An aspartate sits on one helix of the target, its negative charge right beside a patch of nonpolar side chains. The target is the anti-FlhC(2)FlhD(4) factor YdiV from Salmonella enterica, and the binder is a 112-residue nanobody. All structures and binding outcomes here are computed rather than measured.

Target sequence: MNSQVNILQGIIEKQFIPYIQPVVDAETERLIGGEVLMRWRKSDKEILTPEKFLQEAECTGLIIRMTCDLLEDIMDKMLPLFINKKICYKFHIAININPGLLNNSDFISKCINFMNVFPEKKMILILEITEREKGSIVRMKKKT

Starting nanobody: EVQLVESGGGLVQAGGSLRLSCVASGIDVRNNYLAWYRQPPGNERDWVATIGKRKRYYADSVKGRFTVSRDNAKNTLYLQMNSLEPEDTATYYCWDAQKAIWGQGTLVTVSS

Predicted starting complex, target first:
Amino acid sequence: MNSQVNILQGIIEKQFIPYIQPVVDAETERLIGGEVLMRWRKSDKEILTPEKFLQEAECTGLIIRMTCDLLEDIMDKMLPLFINKKICYKFHIAININPGLLNNSDFISKCINFMNVFPEKKMILILEITEREKGSIVRMKKKT
Amino acid sequence: EVQLVESGGGLVQAGGSLRLSCVASGIDVRNNYLAWYRQPPGNERDWVATIGKRKRYYADSVKGRFTVSRDNAKNTLYLQMNSLEPEDTATYYCWDAQKAIWGQGTLVTVSS
């Protein structure tokens, strides 16, 4: 079966979800941020990590839509926490992207929107840039 | 050119109602995150309500009394304010997250 068709169907069925790994301040033990890890939940018992689908998503260009949808999901989940003052301090969310996303205007617009919807500019978006090479991943970090 | 213009403010007695409007130009209110903020006299600007793509969000102080909505045909954001209290007295501002732009504000005064 064509892998591109499977990824697109997964997007339509909302199978690509964010896992947020908490980041905690060692001295205060407070939650200060999170690192977003994309997962493909094909079923309750089948959850795939990015190495199983990311290369094809990048080759087909579907990674752009997938990443934008992921940001939207995070906004919807986290906005109530800031609105209801459960988080009233600066908070960071880190996502992994390839360099090509930085040239996509839709992605840039989504990033701007993401940061601006949170009151008092309390949300900081960190873009962790990953360059894929044959057989390896090279990571570079860029703060927005 | 992007512009947000608020209107509908005024003087109202406690328990009354007002509807604020924010007419947008140069942006499309459909599917954008838009918000209402208010600045009470002598105080900082406080968040009031946000309308997103799928959900509407309200500050606890206005839940059940205020409703945010949009009219895509008129490119307008609304804030329906019911059961107004004197502490709702403020200048109300419209905010667009995409362009990071404020309107000029409309004054609401709630008298006892």

Numbering is sequential along each chain and follows no antibody scheme. The aspartate is the target's Asp76, and at the start it meets the binder's Tyr33 in CDR1 and Arg54 and Tyr57 in CDR2. CDR3 lies along a second target helix, around Asn116. Each design is compared with its parent, the best design so far.

## Design 1

Tyr33Asp has a large negative predicted effect. In the parent, the tyrosine hydrogen-bonds to the target's Glu72 and Asp76 and rests against Met75 and Val117. With aspartate, no reliable binding pose emerges, plausibly because the ring is lost and a negative charge now faces two acids.

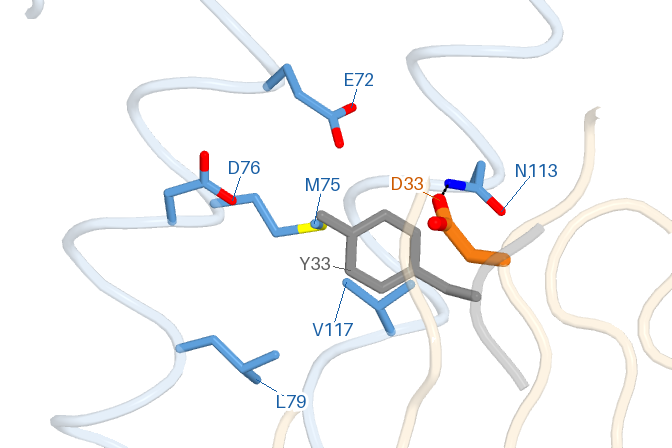
Tyr33Asp, with the old side chain in gray, the new one in orange, and target residues including Glu72, Met75 and Asp76 in blue. These views use one predicted model apiece and draw its polar contacts as dashes; the text goes by what most predictions agree on, which may be fewer bonds.

## Design 2

With Tyr33Ser + Arg54Leu + Tyr58Gln + Gln98Phe, the modelled interaction gets much weaker, and the pose is uncertain. The changes remove the ring at 33, the arginine paired with the target's Asp73 and Asp76, and the CDR3 glutamine bonded to its Ser109 backbone. Binder Tyr58 only grazes the target in the parent. No single change can be blamed.

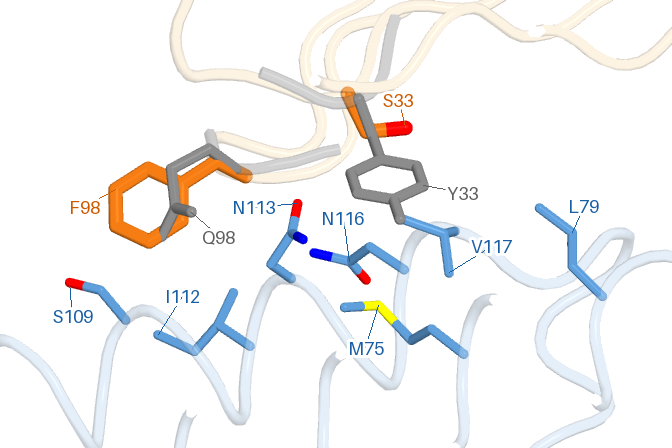
Tyr33Ser and Gln98Phe laid onto the parent's pose, with target Met75, Ser109 and Val117.

## Design 3

Arg54Tyr makes the modelled interaction much weaker. The parent's arginine forms salt bridges with the target's Asp73 and Asp76, though it also lies near the like-charged Lys14. The variant cannot be placed with confidence, suggesting that a bulky neutral ring is a poor substitute beside these acids.

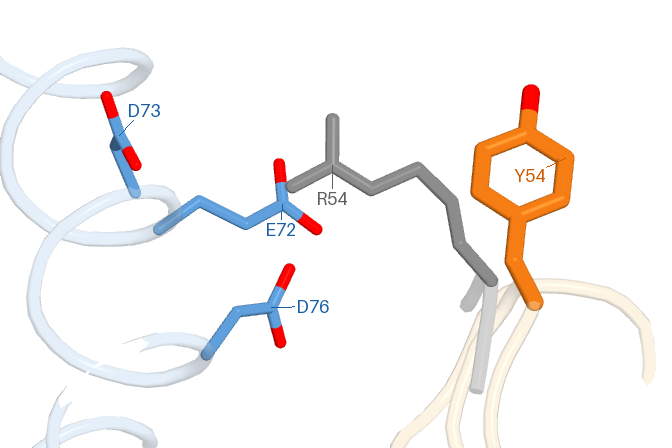
Arg54Tyr beside target Glu72, Asp73 and Asp76.

## Design 4

For Tyr57Lys, the predicted effect is strongly negative. The tyrosine lies on the target's Leu79, Pro80 and Ile83 and hydrogen-bonds to Asp76. Lysine could in principle pair with that acid, yet no dependable pose appears. A thin, charged chain probably covers the nonpolar patch poorly.

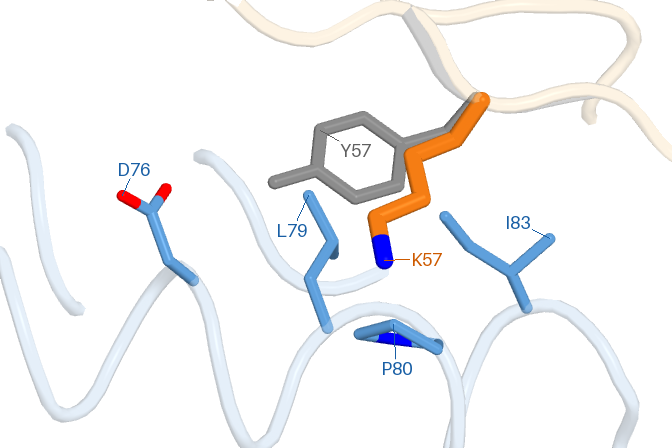
Tyr57Lys laid onto the parent's pose, with target Asp76, Leu79, Pro80 and Ile83.

## Design 5

Thr50Ile + Tyr57Leu + Tyr58Phe + Trp95Leu greatly weakens the modelled interaction, leaving the pose unresolved. The parent's Thr50 and Tyr58 only brush the target, whereas Tyr57 covers its nonpolar patch and Trp95 lies against its Asn116. Leucines may be poor replacements for those two flat side chains, but the four changes cannot be separated.

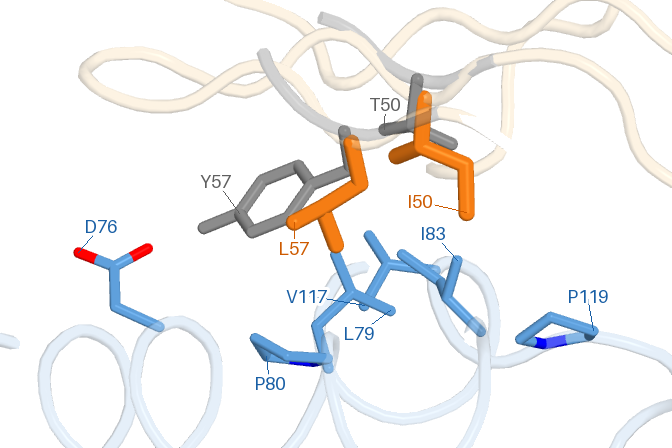
Tyr57Leu and Thr50Ile laid onto the parent's pose, near target Leu79, Pro80 and Ile83.

## Design 6

The predicted effect of Tyr57Asn is large and negative. Asparagine can still form hydrogen bonds, but it is probably too small and polar to take over the ring's contact with the target's Leu79, Pro80 and Ile83. As with lysine, no trustworthy pose results.

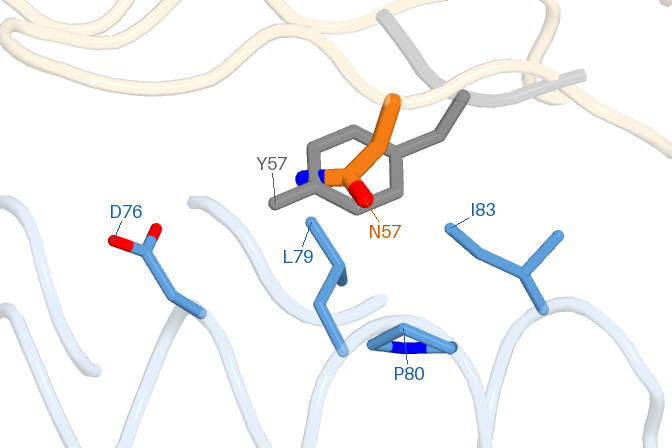
Tyr57Asn with target Asp76, Leu79, Pro80 and Ile83.

## Design 7

Trp95Arg leaves the modelled interaction far weaker. This CDR3 tryptophan both leans on the target's Asn116 and hydrogen-bonds to its backbone. Arginine offers donors too, but the variant finds no convincing pose, so the rigid, broad indole may matter as much as the bond.

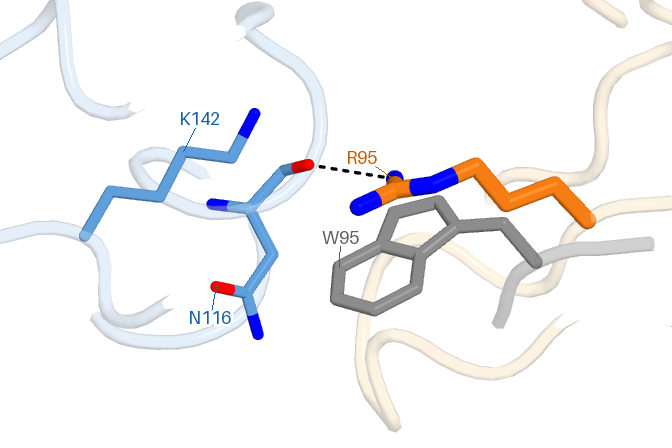
Trp95Arg with target Asn116 and Lys142.

## Design 8

Arg30Ser has a positive predicted effect. Neither arginine nor serine at this CDR1 position keeps a steady contact with the target, so the contacts do not explain the gain. The change is carried forward into a new parent.

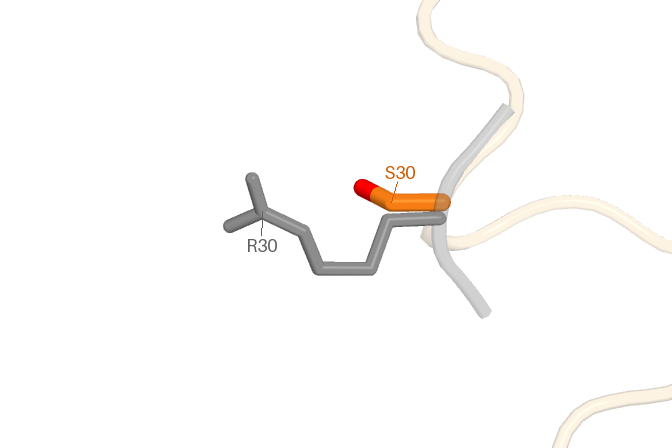
Arg30Ser, with no target residue close enough to draw.

## Design 9

With Tyr57Phe, the modelled interaction gets stronger. Removing the hydroxyl costs the hydrogen bond to the target's Asp76, but the ring still lies against Asp76, Leu79 and Pro80. Elsewhere, binder Lys53 gains packing against target Glu72, while binder Gln98 loses its packing against target Ser109. Taken with the lysine and asparagine variants, this suggests that position 57 needs the ring and can spare the polar group. Phe57 is kept.

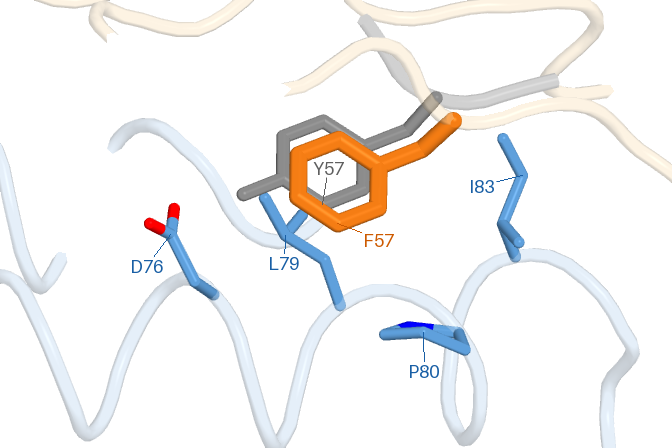
Tyr57Phe with target Asp76, Leu79, Pro80 and Ile83.

## Design 10

Ala97Ser leaves the modelled interaction essentially unchanged. Serine keeps alanine's backbone hydrogen bond to the target's Asn116 and its fit against Asn116 and Val117, and adds a hydrogen bond to Asn113. The new bond may only repay the cost of taking a hydroxyl out of water. The parent retains alanine.

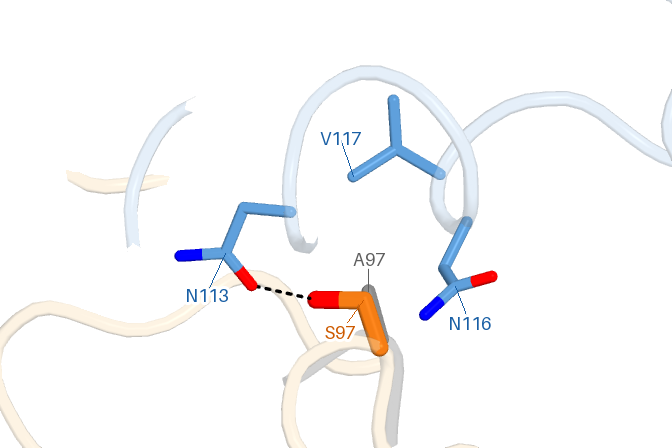
Ala97Ser with target Asn113, Asn116 and Val117.

## Design 11

The predicted effect of Asp28Ser is roughly neutral. This CDR1 position has no lasting contact with the target before or after, which fits the outcome. The change is not kept.

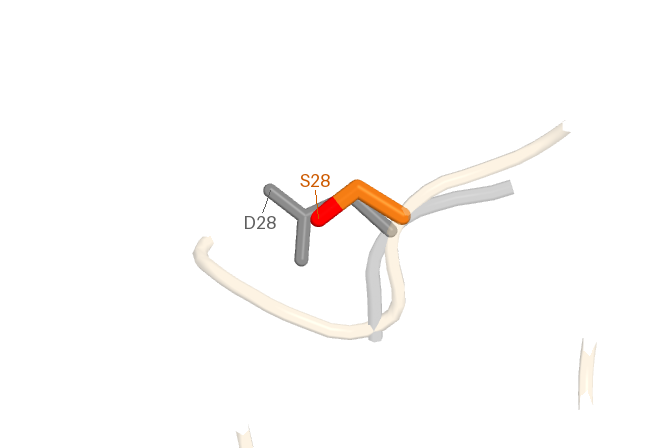
Asp28Ser, with no target residue near enough to show.

## Design 12

Tyr33Arg makes the modelled interaction weaker. Arginine replaces tyrosine's hydrogen bonds to the target's Glu72 and Asp76 with salt bridges and still touches Met75, but packing against Leu79 and Val117 is lost and the pose shifts. Matching the charge apparently does not make up for losing the ring.

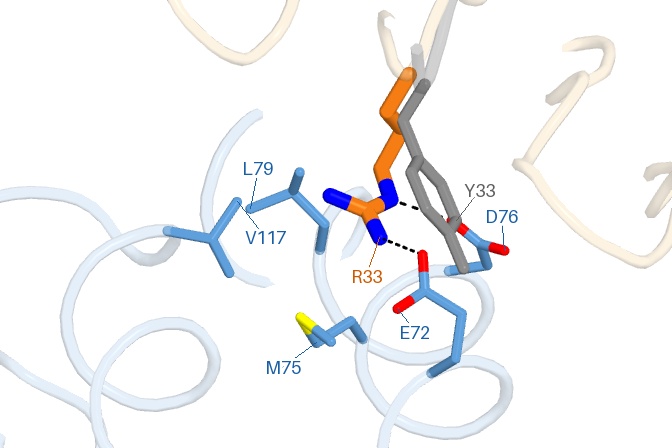
Tyr33Arg, with the parent laid onto the new pose, among target Glu72, Asp76, Leu79 and Val117.

## Design 13

For Arg54Met + Tyr58Arg + Ala97Pro + Ala100Arg, the predicted effect is strongly negative. Methionine gives up the salt bridges to the target's Asp73 and Asp76, and binder Arg100 reaches target Asn116 but approaches the positive Lys121. Proline preserves alanine's contacts, and position 58 stays marginal. The charge changes are plausible causes, though neither is isolated, and extra packing by the binder's Tyr33 and Gln98 does not compensate.

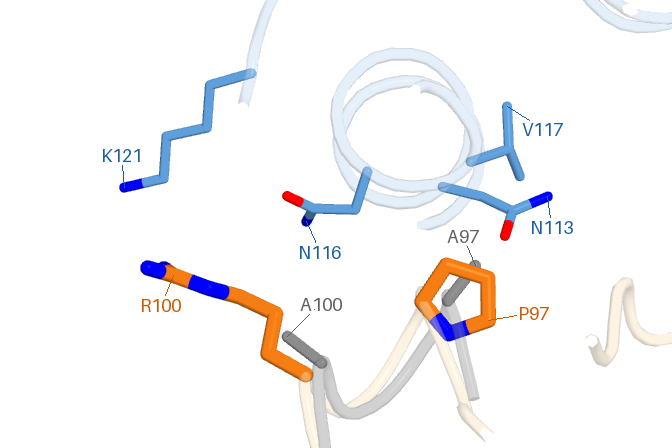
Ala97Pro and Ala100Arg with target Asn116, Val117 and Lys121.

## Design 14

Asn32Gln + Arg54Lys + Ala97Ser + Lys99Asn strengthens the modelled interaction, and all four changes are carried forward. Position 54 stays positive but loses its salt bridges, while the neighbouring binder Lys53 gains one with target Glu72. Ser97 again bonds to target Asn113, and the binder's Gln32 and Asn99 make no steady contact. Since Ala97Ser alone is neutral, the gain probably involves the other changes or their combination.

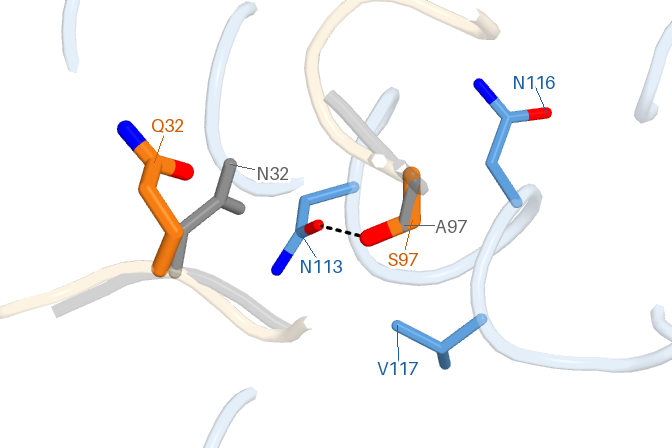
Ala97Ser and Asn32Gln with target Asn113, Asn116 and Val117.

## Design 15

With Tyr33Asp + Lys55Asn + Trp95His + Ser97Leu, the modelled interaction gets far weaker, and no pose is credible. Tyr33Asp, already damaging alone, could be enough to account for this. The design also shrinks the ring against the target's Asn116 and removes the hydroxyl bonded to its Asn113. The parent's Lys55 has no steady target contact to lose.

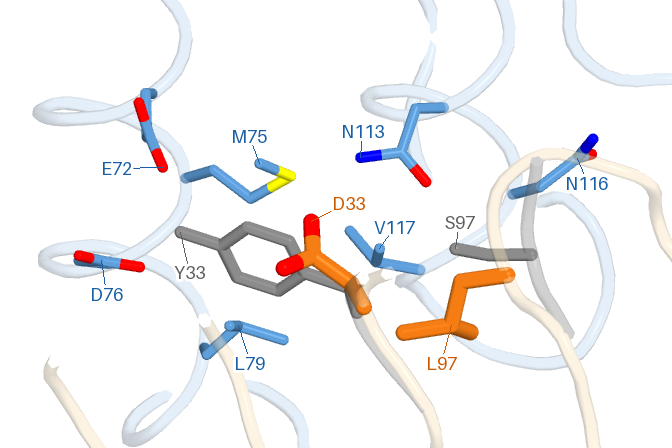
Tyr33Asp and Ser97Leu laid onto the parent's pose, with target Glu72, Asp76, Asn113 and Asn116.

## Design 16

Tyr33Lys + Tyr58Val + Ala59Met + Trp95His has a large negative predicted effect, with no reliable placement of the binder. In the parent, positions 58 and 59 only skim the target's Ile83 and Asn84. Suspicion therefore falls on losing the tyrosine against target Met75, Leu79 and Val117 and the tryptophan against target Asn116, though their shares are unknown.

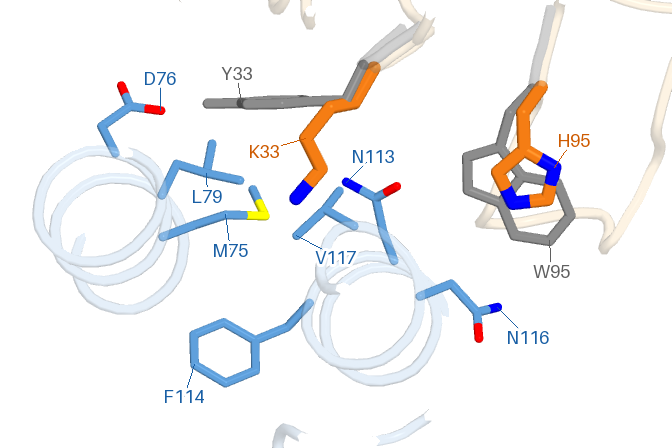
Tyr33Lys and Trp95His laid onto the parent's pose, with target Met75, Asp76, Asn116 and Val117.

## Design 17

Ser30Arg + Lys54Arg + Arg56Thr + Ser97Thr makes the modelled interaction much weaker. Arg54 regains salt bridges to the target's Asp73 and Asp76, threonine at 97 keeps serine's contacts, and positions 30 and 56 have no steady contact either way. The contacts do not explain the loss. Ser30Arg undoes an earlier gain and may contribute.

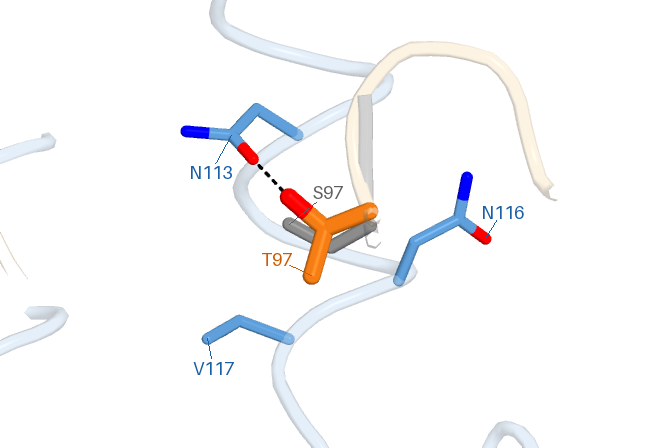
Ser97Thr with target Asn113, Asn116 and Val117.

## The resulting nanobody

Design 14 is the best overall, carrying Arg30Ser + Asn32Gln + Arg54Lys + Tyr57Phe + Ala97Ser + Lys99Asn. Its modelled interaction is far stronger than the starting design's, and its interface is predicted with confidence.

Final sequence: EVQLVESGGGLVQAGGSLRLSCVASGIDVSNQYLAWYRQPPGNERDWVATIGKKKRFYADSVKGRFTVSRDNAKNTLYLQMNSLEPEDTATYYCWDSQNAIWGQGTLVTVSS

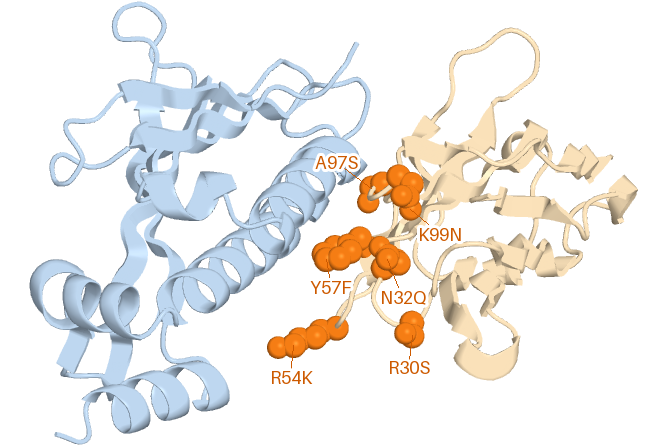
The final complex, with the target in pale blue, the binder in pale orange and side chains that differ from the start as orange spheres.

## What this target wants

The predictions favor three aromatic side chains on the binder. Tyrosine at 33 suits a mixed surface, covering the target's Met75, Leu79 and Val117 while bonding to Asp76. Phenylalanine at 57 lies on the target's Leu79 and Pro80, and tryptophan at 95 holds its Asn116. In the framework, Trp47 meets the target's Leu79, Phe82, Ile83 and Pro119, and binder Asp60 bonds to target Asn84, though neither is varied here.

Around this core, the favored binder keeps lysines at 53 and 54, the first paired with the target's Glu72. A small residue at 97, alanine or serine, fits against target Asn116 and Val117, and glutamine at 98 bonds to target Ser109 and Asn113. Serine is preferred to arginine at 30, despite making no steady contact.

The predictions disfavor trading the central rings for charged or small polar side chains, even when the charge complements the target, and every design that removes the positive charge at 54 fares badly. On this surface, they favor keeping aromatic packing over adding hydrogen bonds or salt bridges.